# Variants of a minibinder against a Nudix hydrolase domain protein

The starting design was an 82-residue minibinder set against the strands and a neighbouring helix of its target, a Nudix hydrolase domain-containing protein.

Target sequence: MPTEPLRCAGALIVDDDGRIFIQRRSPDRRLFPNTWDIVGGHLEAGEGLEDALRREVEEETGWTVSVVLGTVGEYTYTGDDGIERVETDFLVRVDGDLGRPRLEPGKHTEWRWITESEASVLDEHRDLNNGLIRRIADDGFAALHLLGL

Starting binder sequence: MSKDEQFELAFKILREHEESIEKAIEEYRGDRKKLKVTSMSFTNPPKDEEPDRYILAFVRTNEGAILAELDGDDIKILKSSN

Predicted starting complex, target first:
């Protein structure tokens, strides 16, 4: 069993109207099946955080990171596999057709742009990791507000 | 310094200044409400040459979110969400 947490990078992708992109994990996923999530994943061997961020955005949406606006936070959580993870989440803009993401086949089944008032959709998962996904979204909207976006 | 090391250093600096940031926010607001920082992050990684200069921090508290500038031990509150 690993004694060190796995490292992850995540992306709060924002549009010009201050919405944040979320996607639904497939029911067939081993980790957190059938839950709303942000774009992200584990770092690969030898990979830095920003490289992982850019790779995961391209793989999961077909989009390219155009601007990294900053970090939203660093979060520790335990996956369904019992393994601790440390995730750095970034607020980003992307290039591409925002109405037509190319979701990874078999991994995500839905996508949605949400406003801050719509973030309550994430309360469906409030029992997972003490409501972590909602807290991440709230932190992202607060950062957008402070940046005047 | 690598970008990962720059991110780690920035989070370390924020954690080391948490109490001072709380005090600065309380002074900025001018009231006696107990304030608790619940999370911190930043817009820019520290530079190799002066890693503790001009860190722009996003600070979430039980009383709202704050944009602060850390310049060494000097803390300036730039903006408040409330």
């Amino acid at each position: 069993m690993p004694t060190e947490p796995l490292r992850c990078a995540g992306a709060l992708i924002v549009d010009d109207d201050g919405r944040i992109f979320i996607q639904r994990r497939s029911p067939d996923r081993r980790l957190f099946p059938n839950t709303w999530d942000i774009v992200g994943g584990h770092l690969e061997a030898g990979e830095g955080l920003e490289d992982a961020l850019r790779r995961e955005v391209e793989e999961e949406t077909g989009w390219t990171v155009s601007v990294v606006l900053g970090t939203v936070g660093e979060y520790t959580y335990t996956g369904d596999d019992g393994i601790e993870r440390v995730e750095t989440d970034f607020l980003v803009r992307v290039d591409g057709d925002l109405g037509r993401p190319r979701l990874e086949p078999g991994k995500h089944t839905e996508w949605r742009w949400i406003t801050e008032s719509e973030a309550s959709v994430l309360d469906e998962h409030r029992d997972l990791n003490n409501g972590l996904i909602r807290r991440i979204a709230d932190d992202g909207f607060a950062a957008l507000h402070l940046l005047g976006l | 310094m690598s970008k990962d090391e720059q991110f780690e250093l920035a989070f370390k600096i924020l954690r080391e200044h948490e109490e001072s940031i709380e005090k600065a926010i309380e002074e900025y607001r001018g009231d006696r409400k107990k304030l608790k920082v619940t999370s911190m992050s930043f817009t820019n990684p520290p530079k190799d040459e002066e890693p503790d200069r001009y860190i722009l921090a996003f600070v979430r508290t039980n009383e709202g979110a704050i944009l602060a500038e850390l310049d060494g031990d000097d803390i300036k509150i730039l903006k408040s969400s409330n």

All structures and effects described here were computed, and none was confirmed by experiment.

The binder's first strand, carrying Ser41 and Phe42, lay alongside target Thr71 and Val72. Its first helix rested Phe7 and Phe11 on the target's strands, while its other strands faced the target helix running from Asp138 to Leu147. Each mutant was compared with the reference, the best design up to that point, beginning with this one.

## 1. Tyrosine in place of Ser81

According to the model, tyrosine in place of Ser81 probably lowered affinity. The serine, on the binder's fourth strand, only grazed target Leu146. The mutant could not be placed reliably, so no contacts were available to explain the loss.

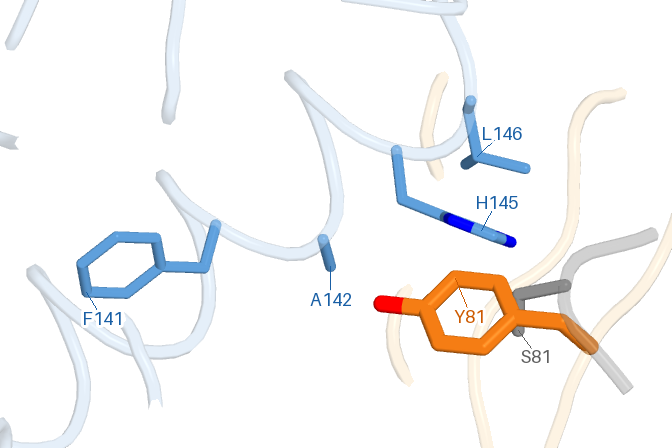
Tyrosine (orange) in place of Ser81 (gray), with target Phe141, Ala142, His145 and Leu146 in blue. Only one of the repeated predictions is pictured each time, with dashes for its possible hydrogen bonds; only those that persist from model to model count as bonds in the text.

## 2. Glutamine in place of Phe42

Glutamine in place of Phe42 brought a predicted loss in complex formation. The phenylalanine had lain against target Thr71 and shared a backbone hydrogen bond with it. No dependable arrangement emerged for the mutant, but a flexible polar side chain may have supported this strand pairing less well.

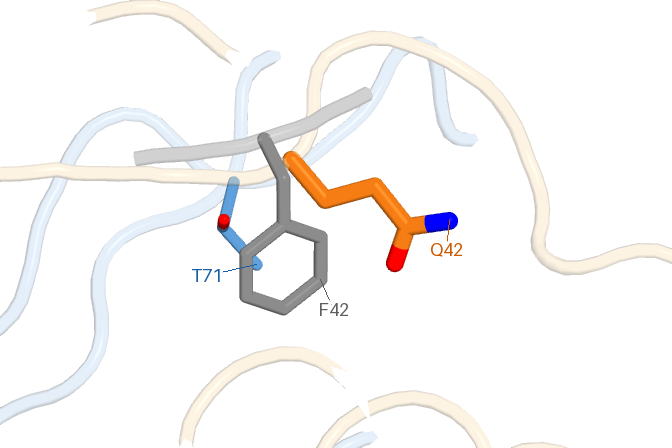
Glutamine in place of Phe42, beside target Thr71.

## 3. Glycine in place of Lys79

The binder with glycine in place of Lys79 was predicted to underperform the reference. From the fourth strand, the lysine had leaned on target Leu146 and hydrogen-bonded to its backbone. Glycine has no side chain for either job and can loosen a strand, though the mutant's uncertain placement left the cause open.

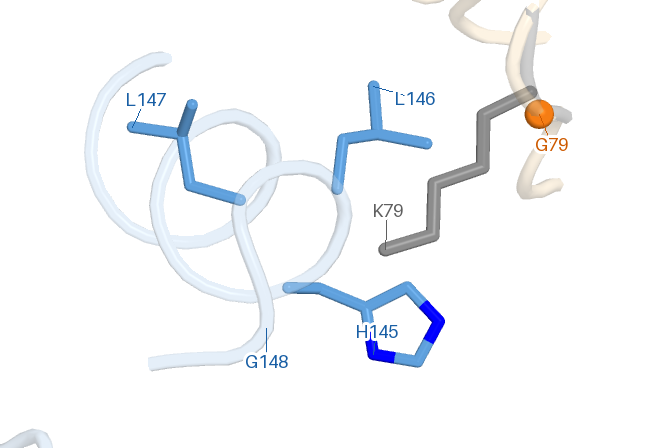
Glycine in place of Lys79, near target His145, Leu146, Leu147 and Gly148.

## 4. Tyrosine in place of Ile66

Introducing tyrosine in place of Ile66 was expected to raise binding greatly, and this mutant became the reference. Both side chains at this third-strand position merely brushed target Leu146, so direct contact did not explain the gain.

Elsewhere, binder Arg15 gained a salt bridge to target Glu74, and binder Asn44 and Arg60 gained hydrogen bonds to the backbones of target Val68 and Val72, respectively. The tyrosine may have altered how the whole binder sat.

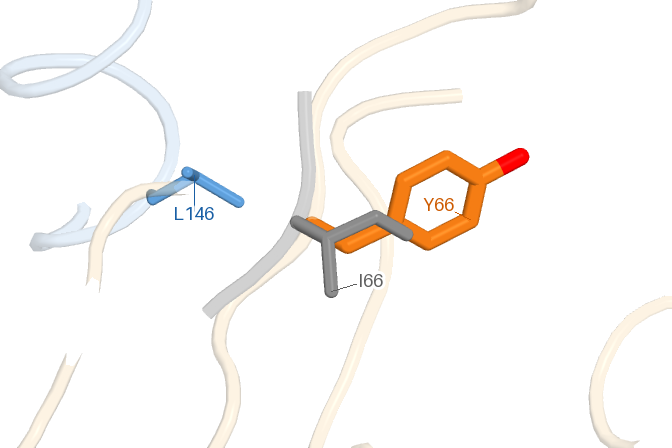
Tyrosine in place of Ile66, with target Leu146.

## 5. Histidine in place of Phe42

In the model, histidine in place of Phe42 lowered affinity sharply. It kept the backbone pairing and contact with target Thr71, but binder Arg60 lost its hydrogen bonds to the backbones of target Val72 and Asp139. A smaller, more polar ring apparently could not stand in for phenylalanine.

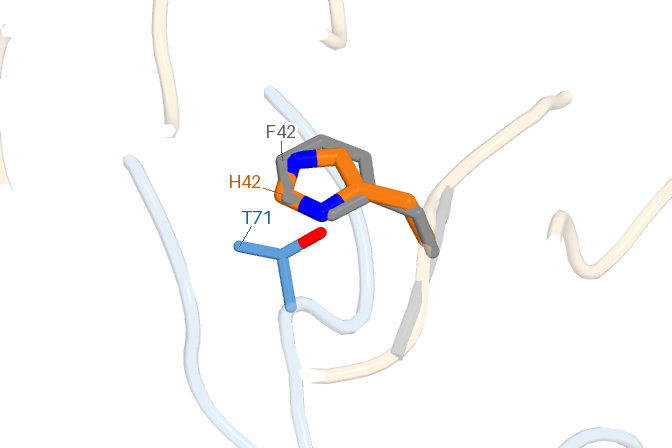
Histidine in place of Phe42, next to target Thr71.

## 6. Threonine in place of Ser41

For threonine in place of Ser41, the computed consequence was a large loss in binding. Serine had hydrogen-bonded to the backbones of target Thr71 and Val72. Threonine kept only the Thr71 bond and additionally touched target Gly73, while binder Phe7 and Phe11 lost contacts along that same strand. The extra methyl group may have wedged the surfaces apart.

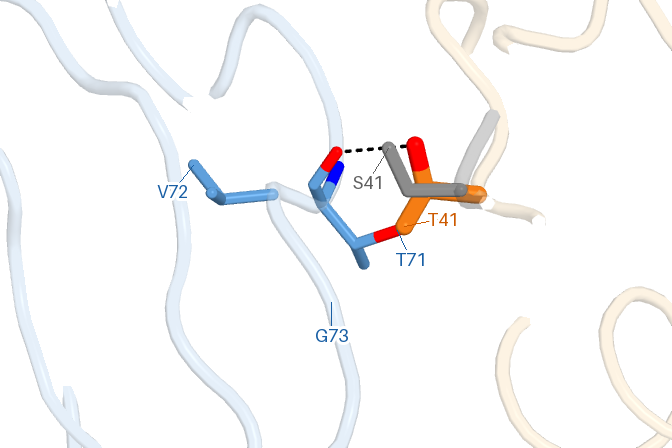
Threonine in place of Ser41, alongside target Thr71, Val72 and Gly73.

## 7. Leucine in place of Phe58

The binder with leucine in place of Phe58 fell short of the reference in the prediction. Leucine still reached target Ala143, Leu146 and Leu147 from the second strand, but binder Asn44 and Arg60 lost their hydrogen bonds to the target backbone. The smaller side chain perhaps let the binder shift, at a cost that new contacts by binder Thr43 and Arg60 did not repay.

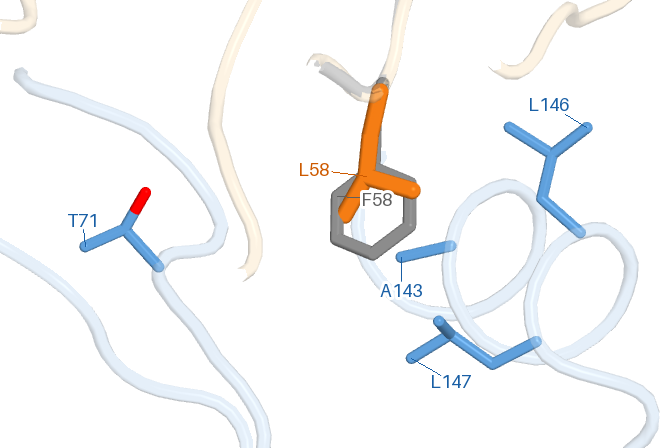
Leucine in place of Phe58, among target Thr71, Ala143, Leu146 and Leu147.

## 8. Asparagine in place of Phe42

Introducing asparagine in place of Phe42 was predicted to lower binding greatly. The backbone hydrogen bonds to target Thr71 survived, but the packing against it vanished, and binder Phe11 and Arg15 lost their hold on target Glu74. Together with glutamine and histidine, this suggested that the position needed a large nonpolar side chain as well as backbone pairing.

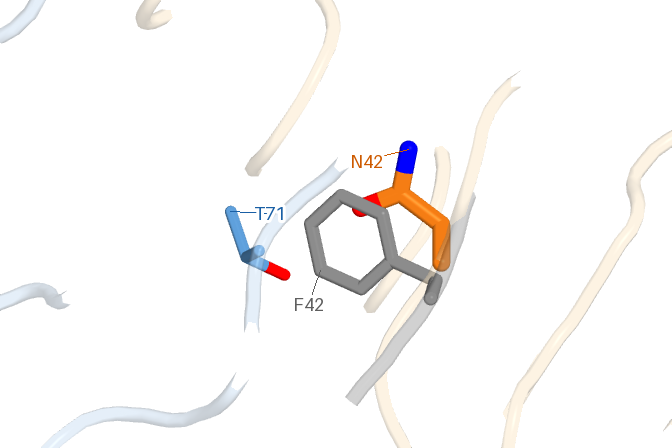
Asparagine in place of Phe42, by target Thr71.

## 9. Leucine in place of Arg60

The model indicated that leucine in place of Arg60 probably cut affinity severely. This second-strand arginine had formed a salt bridge with target Asp139 and hydrogen bonds to the target backbone. Leucine touched target Asp139 and Ala142 but offered no charge, and binder Ser39 also lost its hydrogen bond to that aspartate. Covering an acidic group without polar partners was likely costly.

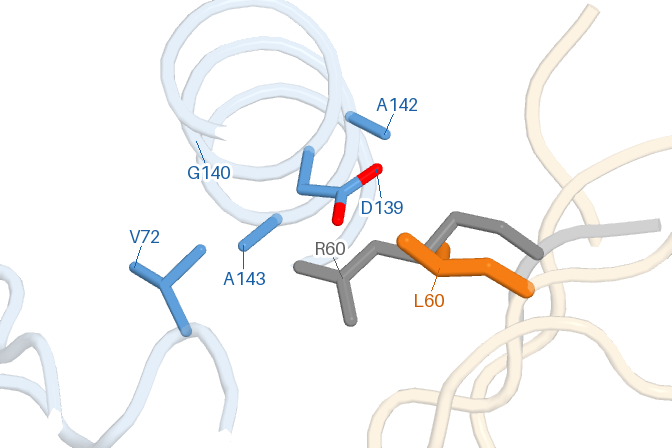
Leucine in place of Arg60, with target Val72, Asp139, Ala142 and Ala143.

## 10. Tyrosine in place of Phe58

Tyrosine in place of Phe58 produced a large modelled loss in complex formation. The phenylalanine had nestled among target Ala143, Leu146 and Leu147, whereas the mutant gave no trustworthy complex. Tyrosine adds only a hydroxyl, which may have found neither room nor a hydrogen-bond partner in this nonpolar patch.

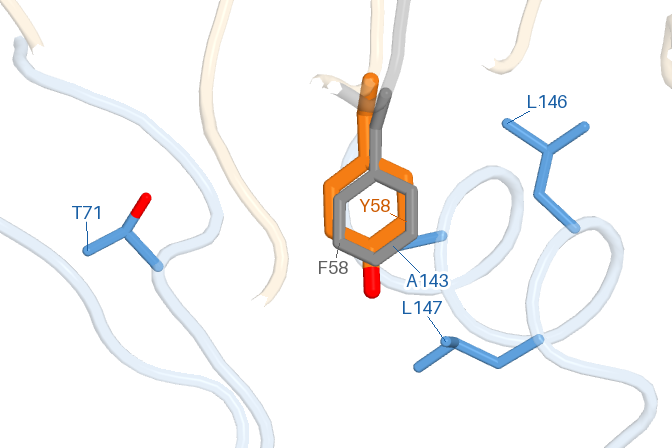
Tyrosine in place of Phe58, amid target Thr71, Ala143, Leu146 and Leu147.

## 11. Tryptophan in place of Ala65

The binder with tryptophan in place of Ala65 was computed to trail the reference by a wide margin. The third-strand alanine had made only light contact with target Ala142 and Leu146. The mutant's position on the target was unresolved, plausibly because so large a ring did not fit there.

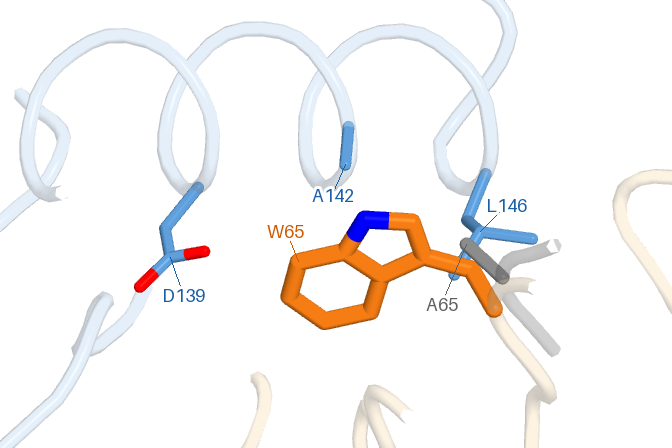
Tryptophan in place of Ala65, near target Asp139, Ala142 and Leu146.

## 12. Glycine in place of Ser41

Introducing glycine in place of Ser41 was expected to raise binding, and it joined Tyr66 in the new reference. Glycine gave up serine's hydrogen bonds and only skimmed target Thr71, Val72 and Gly73. However, binder Phe58 now reached target Thr71, binder Phe11 exchanged target Thr71 for Thr88, and binder Arg60 switched its backbone partners to target Asp138.

Given the threonine result, a reasonable inference was that close approach mattered more here than a hydroxyl.

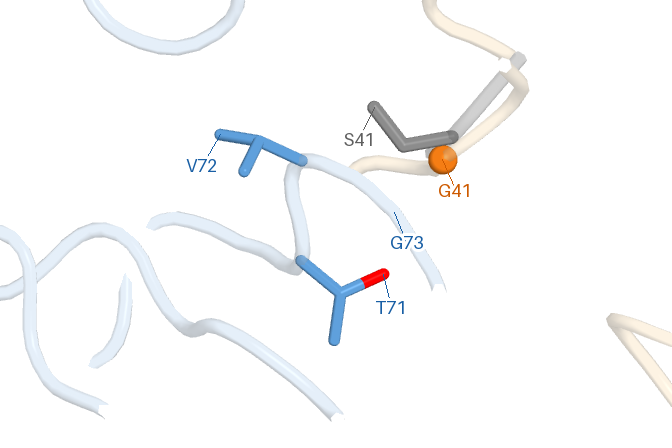
Glycine in place of Ser41, opposite target Thr71, Val72 and Gly73.

## 13. Leucine in place of Phe58

According to the model, leucine in place of Phe58 probably left the affinity of this reference about unchanged. Leucine retained target Leu146 and Leu147 but lost Thr71 and Ala143, and Phe58 was kept. The same replacement had been unfavorable alongside Ser41, so Gly41 apparently made a smaller side chain tolerable.

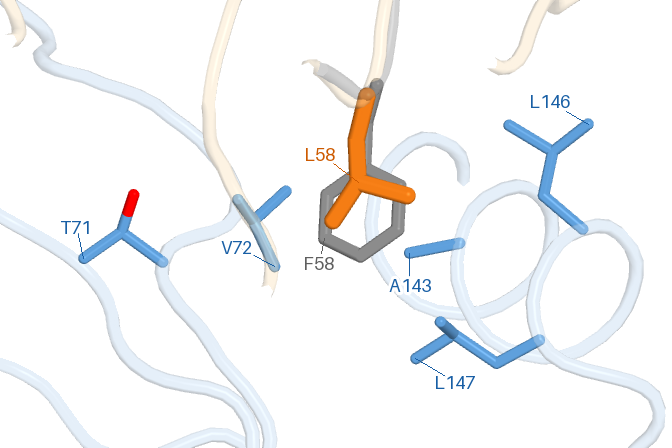
Leucine in place of Phe58, with target Thr71, Val72, Ala143, Leu146 and Leu147.

## 14. Phenylalanine in place of Tyr66

Phenylalanine in place of Tyr66 made no appreciable difference to predicted complex formation, and the tyrosine stayed. Either ring had only marginal contact with target Leu146. The earlier gain over isoleucine therefore seemed to come from the aromatic ring, with the hydroxyl dispensable.

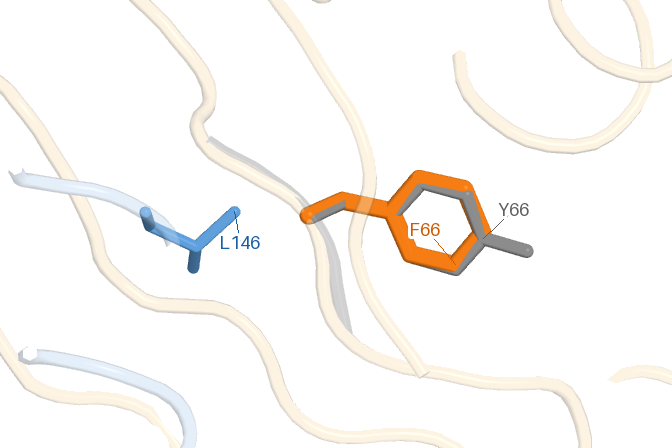
Phenylalanine in place of Tyr66, near target Leu146.

## 15. Tyrosine in place of Ser81

The binder with tyrosine in place of Ser81 was predicted to outbind the reference, and took its place. Serine had contacted only target Leu146. Tyrosine also spread over target Glu116, Ala142 and His145, hydrogen-bonding to the glutamate and the histidine.

This replacement had been unfavorable in the starting design. Binder Tyr66, Gly41 or both may have brought it into a useful position, but no mutant separated their roles.

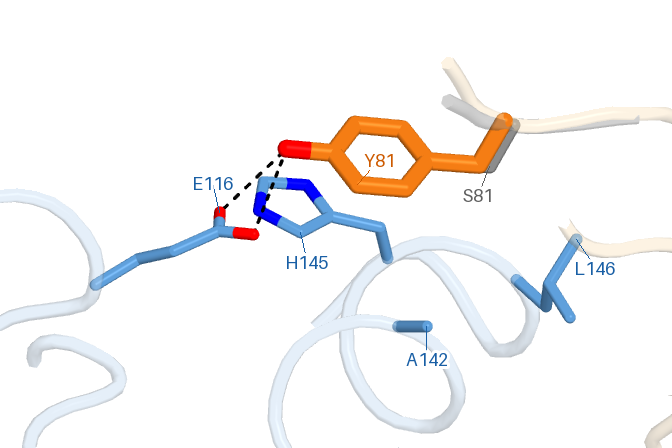
Tyrosine in place of Ser81, with target Glu116, Ala142, His145 and Leu146.

## 16. Tyrosine in place of Phe7

Introducing tyrosine in place of Phe7 was expected to leave binding much as it was, and it was not carried forward. The ring kept its contacts with target Leu49 and Phe90, reached target Thr71 and hydrogen-bonded to target Glu50. Binder Phe11 meanwhile lost touch with that threonine, possibly offsetting the additions.

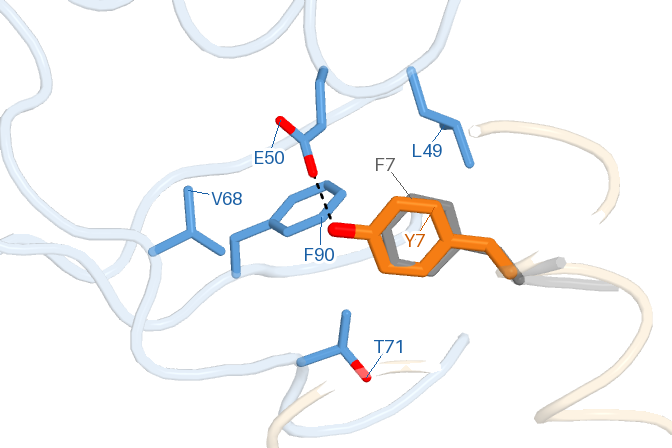
Tyrosine in place of Phe7, among target Leu49, Glu50, Thr71 and Phe90.

## The best design and what the target wants

The best design carried glycine in place of Ser41, tyrosine in place of Ile66 and tyrosine in place of Ser81. It was predicted to bind far better than the start, with a confidently modelled interface.

Final binder sequence: MSKDEQFELAFKILREHEESIEKAIEEYRGDRKKLKVTSMGFTNPPKDEEPDRYILAFVRTNEGAYLAELDGDDIKILKSYN

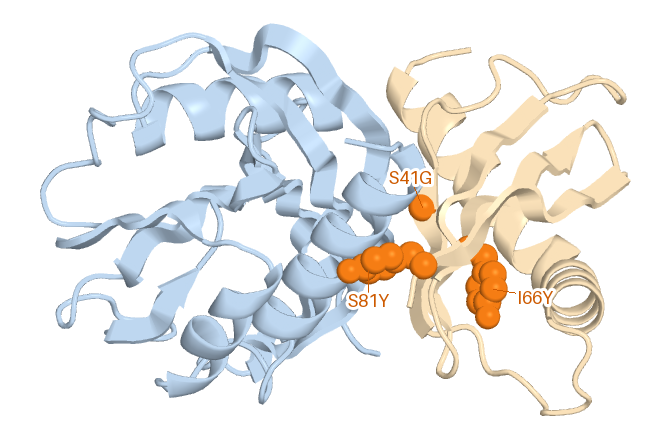
The whole final complex, with the target pale blue, the binder pale orange and the side chains that differ from the start as orange spheres.

Along the target strand around Thr71, the predictions favored backbone pairing, with glycine at binder position 41 and phenylalanine at 42. Against the target helix, they favored a nonpolar side chain at binder position 58, arginine at 60 to meet target Asp139, and lysine at 79 to reach the backbone of target Leu146. An aromatic ring at binder position 66 helped, apparently indirectly, and tyrosine at 81 helped once Tyr66 and Gly41 were present.

The binder's first helix completed the modelled interface. Its Phe7 and Phe11 covered the target's strands, with tyrosine tolerated at 7, while its Lys3 paired with target Glu50 and its Asp4 bonded to the backbone of target Leu49. Only position 7 of that helix was varied.

In the binder, the predictions argued against added bulk at 41 or 65, polar side chains at 42, a hydroxyl on the ring at 58, and giving up the long, positively charged side chains at 60 and 79.